The target is an aromatic-ring-hydroxylating dioxygenase from Gammaproteobacteria bacterium BRH_c0.

Target sequence: MTNLAVEKPDNLAPHTDRIAVGSPLYNQIVEHLYDEAALLDNLDLRTWQKSFTDDILYQAPVQITGRKSERLPKKRQMMHLFENYFSMEMRIHKVHDTAVCWAEEPRSRTRRLITNIRAWKTETENELSVVSYFLIPRNRFESNEYQILSGERQDRFRLIDGELKLARRNIILDMSVLSMPNLAIFL

Starting antibody Fv, numbered sequentially along each chain: VH: QVQLVQSGSEVKKPGASVKVSCKASGYTFTDHVISWVRQAPGQGLEWMGWIYPKVDYEKYGNNLQGRVTVTTDTSTATAYMEVRSLTSDDTAVYYCARDSNPNYPGDMGVWGQGTLVTVSS VL: DVVMTQSPLSLPVTLGQPASISCRSSQSLLESRFNRPLNWFQQRPGQSPRRLIYKISNRASGVPDRFSGSGSGTTFTLKISRVEAEDVGIYYCMQALHLLLTFGQGTKVEIK

Modelled complex:
């Protein structure tokens, strides 16, 4: 079973309490997202995981782009990815085990560009809503390919002891599900 | 109802390989870790390895690493365990077991019926 | 590797009397994040193992309340308050803290 139908996340909070661009909190959010991109580009995934909440949900819904007659009303959403803390930890272990086994092979390069950052306070104290766009050129040396991934991230962060922790990441990929069945990188 | 049904007993000669199947039903196969455990006659339980189909990632116990391969076929909800280069020391009952909690693997809450593998010349 | 040591390895008991099995780990099993420290299994003669206790002290579904688990850190105990004939078999502890799982040697419970 390669595609799972799950309930859509309940993400109905209105974006009404904007965190102003250039405010100290906005700047902290931007710094966090830039530091995160650097961790991911350098495959420092263990440091990245320290920024998760225990109840993290990390998901990439399938985008249904078929004809209207092929769409059925459903309460469930198909997912490319649907991860919790444990499954994310296992994916991180897999990356590290693979990197150790292939120490002589060239690594792919990524340059995560995170932009168009908008942020709001939410109905939950110390929880912030953050939307960002990503553009990720990927240079794979072994295949002479240059790939571009783009899309949007819809995040919930919790501010815990002065630090931002990722509680929710919903990823909207610009590519169709048929083009990207096996995502090998974290977004 | 969660069930794990294993393949039947096998008799093998030293140097051969054996592949034991474990057919899962009653749950979403990819959401849970499957472990393999063996028990030589009159001996205790020995964990051999696990596989997590959701991530396609596996780990092995130190005592058999290199001779054991665990795999899955998600289209049939079946886990497999293969032991290569068999010796008489590999004569055992082999079990598959599933964790009960997809958020906390390692508790082996559901077990298969066991598969006796006998290695003799 | 975490080594799990059970004591005793053979436990003859009288029906209706209490029984106690000890399990000691070579490393502390405290882990608050996943709460996966220690499980107990029962294997009756001729049967597959079954889970008795998970997360140190929680009885699995269908396990009688005469079974209880306790402990922390490196020392853990399975108790049977009143042994019944159906309790004959081998009991195993298992650590689940690390990605590499380890069983104890087993304790054979017999009616004397």
């Amino acid at each position: 079973m390669t595609n799972l139908a799950v309930e859509k996340p309940d993400n109905l909070a209105p974006h009404t309490d904007r965190i102003a661009v250039g405010s100290p909190l906005y700047n902290q959010i931007v710094e966090h997202l830039y530091d995160e991109a650097a961790l991911l580009d350098n495959l420092d995934l263990r440091t990245w995981q320290k920024s998760f909440t225990d109840d993290i949900l990390y998901q990439a819904p399938v985008q249904i782009t078929g004809r209207k007659s092929e769409r059925l009303p459903k309460k469930r959403q198909m997912m490319h990815l649907f991860e919790n803390y444990f499954s994310m930890e296992m994916r991180i272990h897999k990356v590290h085990d693979t990197a150790v086994c292939w120490a002589e092979e060239p690594r792919s390069r990524t340059r995560r560009l995170i932009t168009n950052i908008r942020a709001w306070k939410t109905e939950t104290e110390n929880e912030l809503s953050v939307v960002s766009y990503f553009l990720i050129p990927r240079n794979r040396f072994e295949s002479n390919e240059y790939q571009i991934l783009s899309g949007e991230r819809q995040d919930r962060f919790r501010l815990i002891d002065g630090e931002l922790k990722l509680a929710r990441r919903n990823i909207i990929l610009d590519m169709s599900v048929l083009s990207m069945p096996n995502l090998a990188i974290f977004l | 109802q969660v069930q794990l049904v294993q393949s039947g007993s096998e008799v093998k000669k030293p140097g051969a390989s054996v592949k034991v199947s474990c057919k899962a039903s009653g749950y979403t196969f990819t959401d849970h870790v499957i472990s393999w455990v063996r028990q030589a006659p009159g001996q205790g339980l020995e964990w051999m390895g696990w596989i997590y189909p959701k991530v396609d990632y596996e780990k092995y116990g130190n005592n058999l690493q290199g001779r054991v391969t665990v795999t899955t076929d998600t289209s049939t909800a079946t886990a497999y365990m293969e032991v290569r280069s068999l010796t008489s020391d590999d004569t055992a009952v082999y079990y598959c077991a599933r964790d009960s909690n997809p958020n906390y693997p390692g508790d082996m809450g559901v077990w298969g019926q066991g598969t006796l593998v006998t290695v003799s010349s | 590797d975490v080594v799990m040591t059970q004591s005793p390895l053979s436990l003859p008991v009288t029906l209706g009397q209490p029984a106690s099995i000890s399990c000691r780990s070579s490393q502390s099993l405290l882990e608050s994040r996943f709460n996966r420290p220690l499980n107990w299994f029962q294997q009756r003669p001729g049967q597959s193992p079954r889970r008795l206790i998970y997360k140190i002290s929680n009885r699995a579904s269908g396990v009688p309340d005469r079974f209880s688990g306790s402990g922390s850190g490196t020392t853990f105990t399975l108790k049977i308050s009143r042994v019944e004939a159906e309790d004959v078999g081998i009991y195993y502890c298992m650590q689940a803290l690390h990605l590499l799982l380890t069983f104890g040697q087993g304790t054979k419970v017999e009616i004397k």

All structures and binding effects here are model predictions, and experiments might show otherwise.

What does VH Tyr52Ser/Tyr57His with VL Phe34Ser do to the starting design?

Prediction: Affinity is much lower, and the variant cannot be placed reliably on the target. VH Tyr52 lay against target Phe86, Ser87 and Met90, and VL Phe34 against target Tyr85. VH Tyr57 covered target Met90, His93, Lys94 and Asp97, hydrogen-bonding to the last. Smaller side chains probably leave this helix poorly covered.

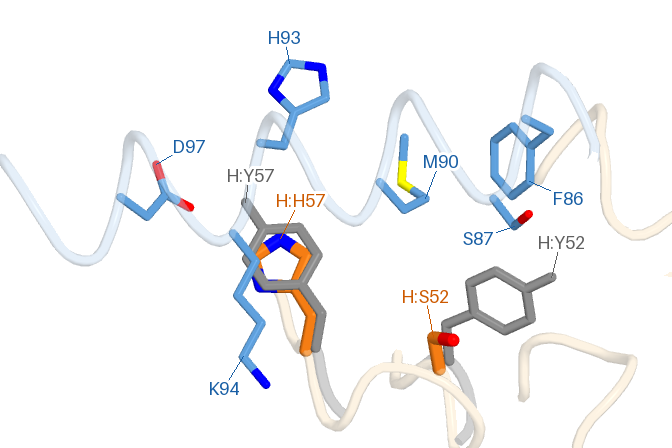
VH Tyr52Ser/Tyr57His laid onto the earlier pose near target Phe86, Met90 and Asp97, with old side chains gray, new ones orange and target residues blue. Only one of the repeated predictions is pictured each time, with dashes for its possible hydrogen bonds; a bond that most other predictions lack is treated as absent in the text.

How does VH Lys54Arg/Tyr57Lys/Pro105Asn with VL Arg33Thr fare?

Prediction: It has far lower affinity and no dependable pose. VH Lys54 hydrogen-bonded to the target Phe82 backbone, and VH Pro105 rested on target Phe86. VL Arg33 formed a salt bridge with target Asp54 and a hydrogen bond with target Tyr85. Threonine cannot supply that charge, nor lysine the VH Tyr57 ring, so several losses may add up.

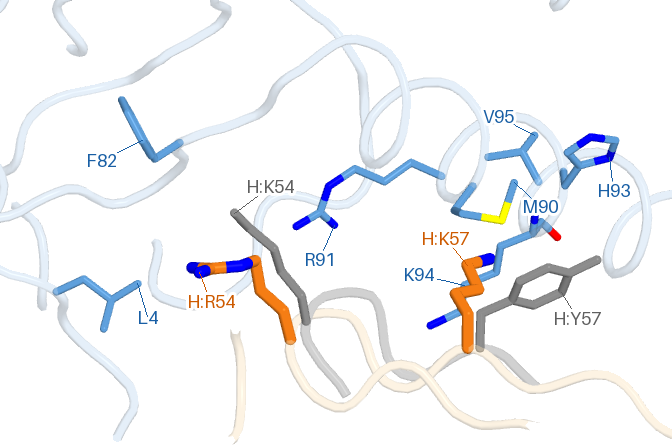
VH Lys54Arg/Tyr57Lys laid onto the earlier pose near target Phe82, Met90 and Lys94.

What about VH Asp56Trp/Lys59Arg?

Prediction: Affinity drops sharply, and the binding mode is uncertain. VH Asp56 hydrogen-bonded through its backbone to target Lys94, while VH Lys59 paired with target Asp97. Both interactions could in principle survive these changes, so the contacts alone do not explain the drop.

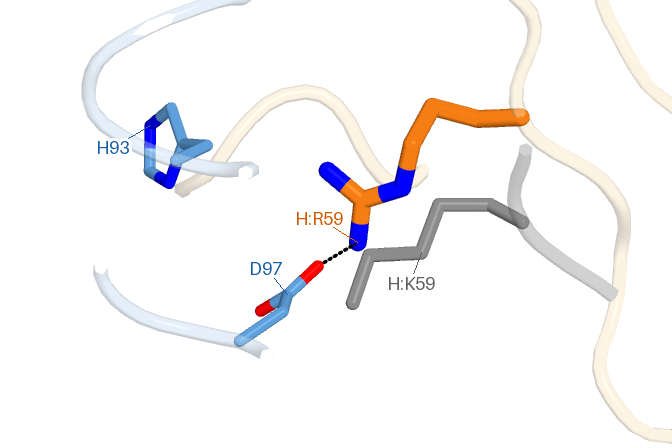
VH Lys59Arg with target His93 and Asp97.

What follows from VH Tyr57Glu with VL Arg33Val/Arg36Trp/Leu99Phe?

Prediction: Much lower affinity, without a trustworthy pose. Glutamate would put a negative charge near target Asp97, and valine cannot form a salt bridge with target Asp54. Larger rings also replace VL Arg36, which grazed target Phe86, and VL Leu99, which met target Met90 and His93. Any of these could contribute.

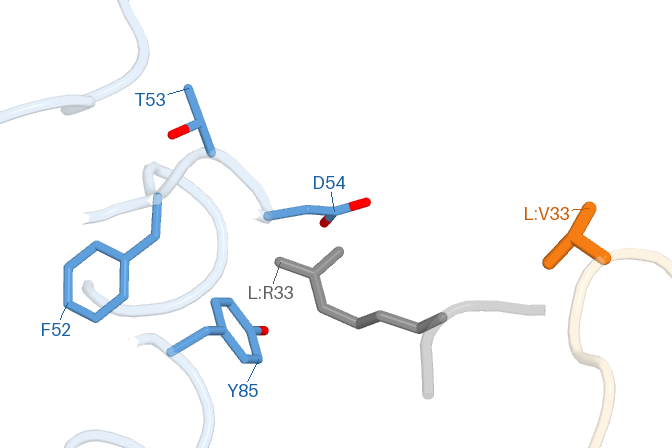
VL Arg33Val laid onto the earlier pose near target Asp54 and Tyr85.

How does VH Asp56Ser/Pro102Gly compare?

Prediction: Affinity is far lower, and no pose is convincing. VH Pro102 only brushed target Asn84 and Phe86, and VH Asp56 used its backbone to bond to target Lys94. Little direct side-chain contact is at stake, so altered loop shape is a possible cause, especially with flexible glycine replacing proline.

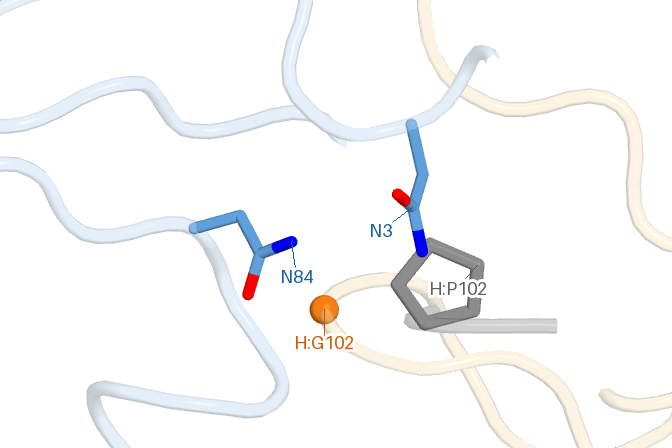
VH Pro102Gly with target Asn3 and Asn84.

What happens with VH Tyr52Arg/Asp56Tyr/Tyr57Leu and VL Leu99Ile?

Prediction: The variant has much lower affinity, and its placement is unresolved. Both VH tyrosines and VL Leu99 contacted target Met90. Arginine brings charge to that greasy patch, and leucine lacks the hydroxyl that bonded to target Asp97. These are plausible costs, inseparable from the other changes.

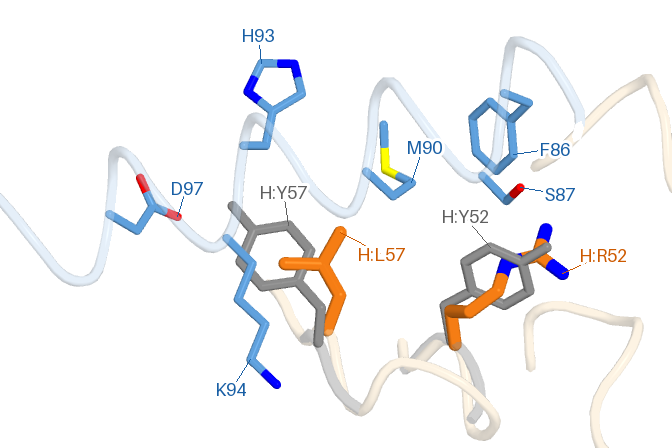
VH Tyr52Arg/Tyr57Leu laid onto the earlier pose near target Phe86, Met90 and Asp97.

What is the effect of VH Tyr52Phe/Lys54Met/Asp56Glu/Asn103Gln?

Prediction: Affinity falls steeply, with no reliable structure. Methionine cannot donate the hydrogen bond VH Lys54 made to the target Phe82 backbone, and the longer glutamine may misalign the one VH Asn103 made to target Asn84. Even mostly conservative changes may upset a close fit when combined.

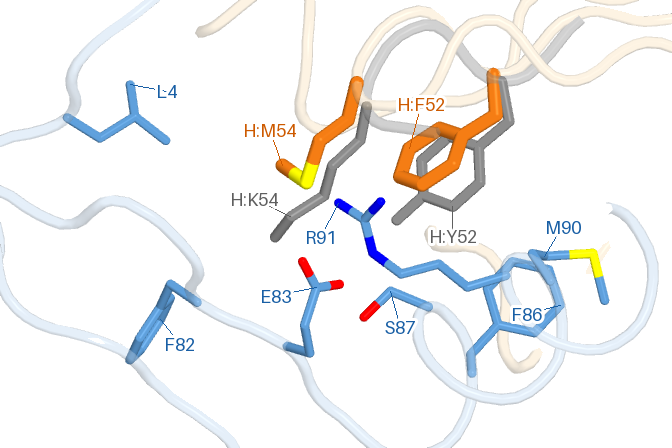
VH Tyr52Phe/Lys54Met laid onto the earlier pose near target Phe82, Phe86 and Met90.

What does VH His32Tyr/Val55Trp with VL His98Glu do?

Prediction: Affinity is higher, making this the best design so far. VH Val55, in CDR-H2, touched target Met90 and Arg91. Tryptophan keeps those contacts, reaches target Glu83 and Leu183, and hydrogen-bonds to target Ser87, though the backbone bond to target Lys94 is not seen here. Its broad ring is the likeliest source of the gain, as the other positions make no steady target contact, but it is not tested alone.

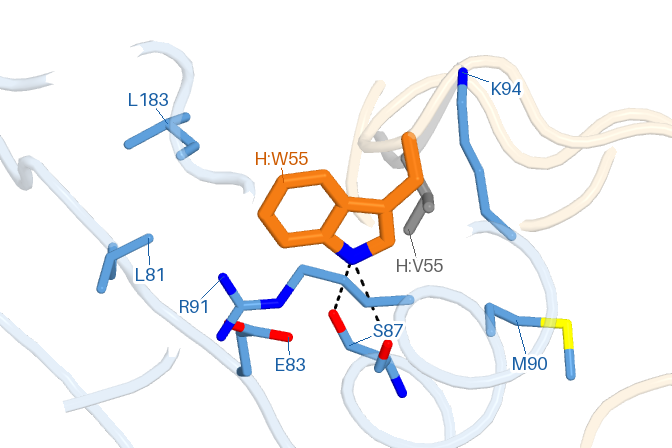
VH Val55Trp with target Glu83, Ser87, Met90, Arg91 and Leu183.

On that new background, how does VH Val33Ile with VL Ala60Ser fare?

Prediction: Far lower affinity results, and the pose is in doubt. VH Val33 sat against target Phe86, and isoleucine adds only one carbon. VL Ala60 had no lasting target contact. The contacts offer no clear explanation.

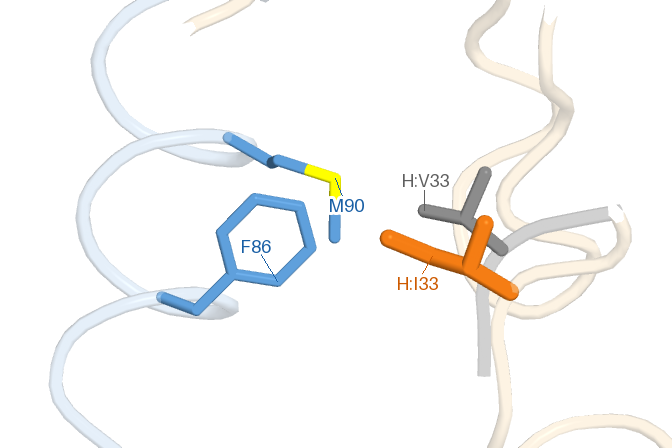
VH Val33Ile with target Phe86 and Met90.

And VH Tyr52Arg/Pro102Leu/Tyr104Met with VL Leu99Phe?

Prediction: Affinity is much lower than for the best design so far, with no credible pose. Here VH Tyr52 hydrogen-bonded to target Ser87 besides covering target Phe86 and Met90, and the VH Pro102 backbone bonded to target Asn84. VH Tyr104 and VL Leu99 made little or no contact. Losing the ring at VH 52 is again a reasonable suspect.

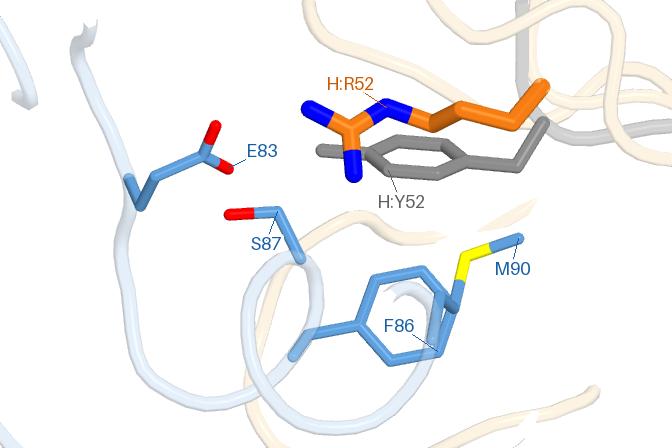
VH Tyr52Arg with target Glu83, Phe86, Ser87 and Met90.

What comes of VH Val33Ile/Ser100Asp/Met108Gly with VL Leu101Tyr?

Prediction: Affinity is higher, and this becomes the best design so far. The pose shifts: VH Ile33 reaches target Met90 as well as Phe86, and VH Asp100 skims target Phe86. VH 108 and VL 101 still make no steady contact. VH Asn103 loses its bond to target Asn84, and VL Phe34 leaves target Phe86. Since Val33Ile also appeared in a much poorer variant, its effect seems to depend on the accompanying changes.

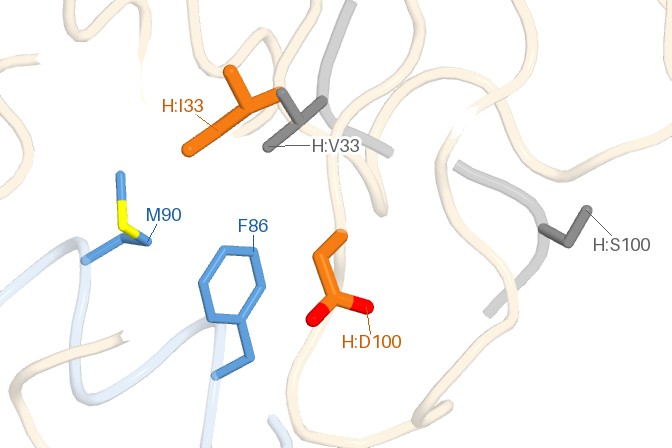
VH Val33Ile/Ser100Asp with target Phe86 and Met90.

Starting from there, what does VH Tyr52Phe/Tyr57Arg/Asp100Lys with VL Phe34Gly do?

Prediction: It gives much lower affinity. VH Phe52 retains the tyrosine's contacts. VH Arg57 forms a salt bridge with target Asp97 and touches target His93, but gives up target Met90 and Lys94. VH Lys100 and VL Gly34 lose contact with target Phe86 and Glu89, respectively.

In the shifted pose, VH Trp55 gains a hydrogen bond to target Glu83 but loses a backbone bond to target Lys94. VH Ile33 leaves target Met90, and VH Lys59 no longer pairs with target Asp97. The new salt bridge thus appears to replace an old one while nonpolar contact shrinks.

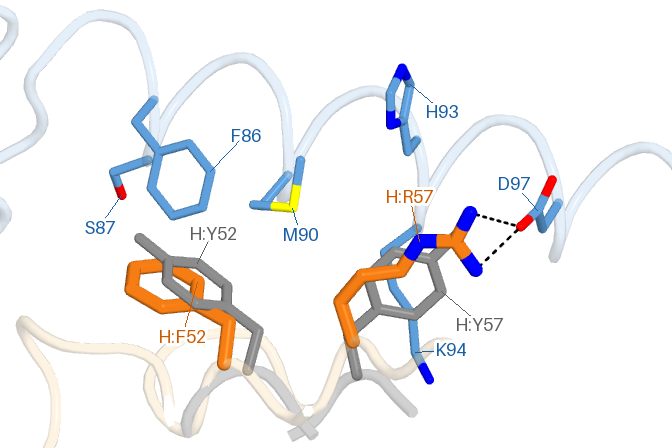
VH Tyr52Phe/Tyr57Arg with target Phe86, Met90, His93 and Asp97.

How about VL Arg33Lys/Leu97Ser?

Prediction: Higher affinity makes this the best design so far. VL Lys33 preserves the salt bridge with target Asp54, and VL 97 makes no steady contact before or after. VL Phe34 now also meets target Asp54, while VL Leu99 loses target Met90. The shorter lysine may let CDR-L1 settle differently, though neither change is isolated.

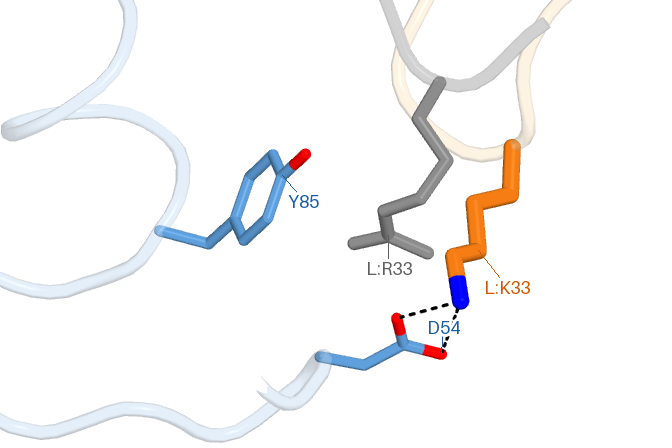
VL Arg33Lys with target Asp54 and Tyr85.

What does VH Asp100Glu/Pro102Met/Asn103Thr with VL Arg36Thr do to that design?

Prediction: Affinity is lower. VH Met102 still lies against target Phe86, and VH 100 has no steady contact either way. VH Asn103 touched target Asn84 and hydrogen-bonded to the target Phe86 backbone, whereas the shorter threonine does neither, which may account for the decline. VL Thr36 also loses a faint contact with target Phe86.

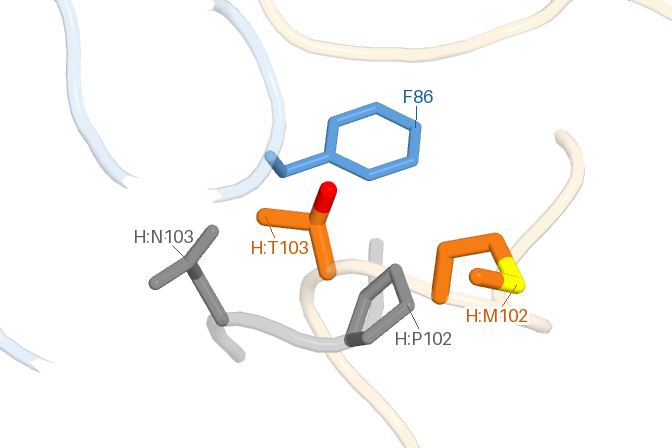
VH Pro102Met/Asn103Thr near target Phe86, with the old binder laid onto the new pose.

The best design overall carries VH His32Tyr/Val33Ile/Val55Trp/Ser100Asp/Met108Gly and VL Arg33Lys/Leu97Ser/His98Glu/Leu101Tyr. Its predicted affinity is far higher than the starting design's, and its interface is modelled with confidence.

Final sequence: VH: QVQLVQSGSEVKKPGASVKVSCKASGYTFTDYIISWVRQAPGQGLEWMGWIYPKWDYEKYGNNLQGRVTVTTDTSTATAYMEVRSLTSDDTAVYYCARDDNPNYPGDGGVWGQGTLVTVSS VL: DVVMTQSPLSLPVTLGQPASISCRSSQSLLESKFNRPLNWFQQRPGQSPRRLIYKISNRASGVPDRFSGSGSGTTFTLKISRVEAEDVGIYYCMQASELLYTFGQGTKVEIK

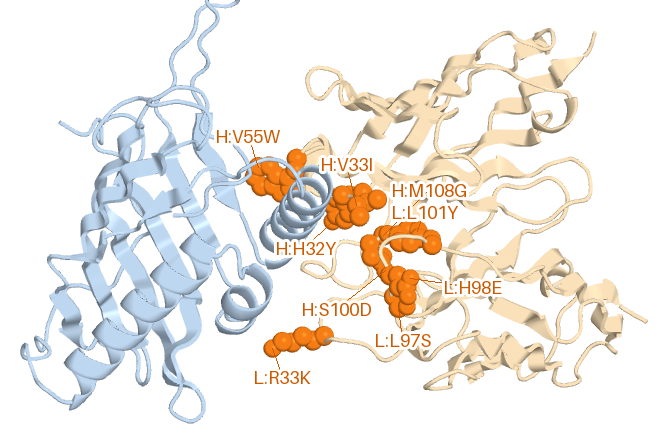
The final complex, with the target pale blue, the binder pale orange and side chains that differ from the start as orange spheres.

What does this target want from a binder?

The predictions favor broad aromatic cover of the target helix from Tyr85 to Asp97. VH Trp50, Tyr52, Trp55 and Tyr57 surround target Met90, with Trp55 extending to target Leu81, Glu83 and Leu183. VH Ile33, Tyr52 and Pro102 give target Phe86 nonpolar neighbors, and VL Phe34 covers target Tyr85.

Around this core, they favor positive charges at VH 59 and VL 33, facing target Asp97 and Asp54, and hydrogen-bond donors at VH 54 and 103 for the backbone of target Phe82 and Phe86.

They argue against removing the rings at VH 52, VH 57 or VL 34, neutralizing VL 33, or replacing VH Asp56, Pro102 or Asn103. Every variant made several changes, so these preferences are inferred from combinations.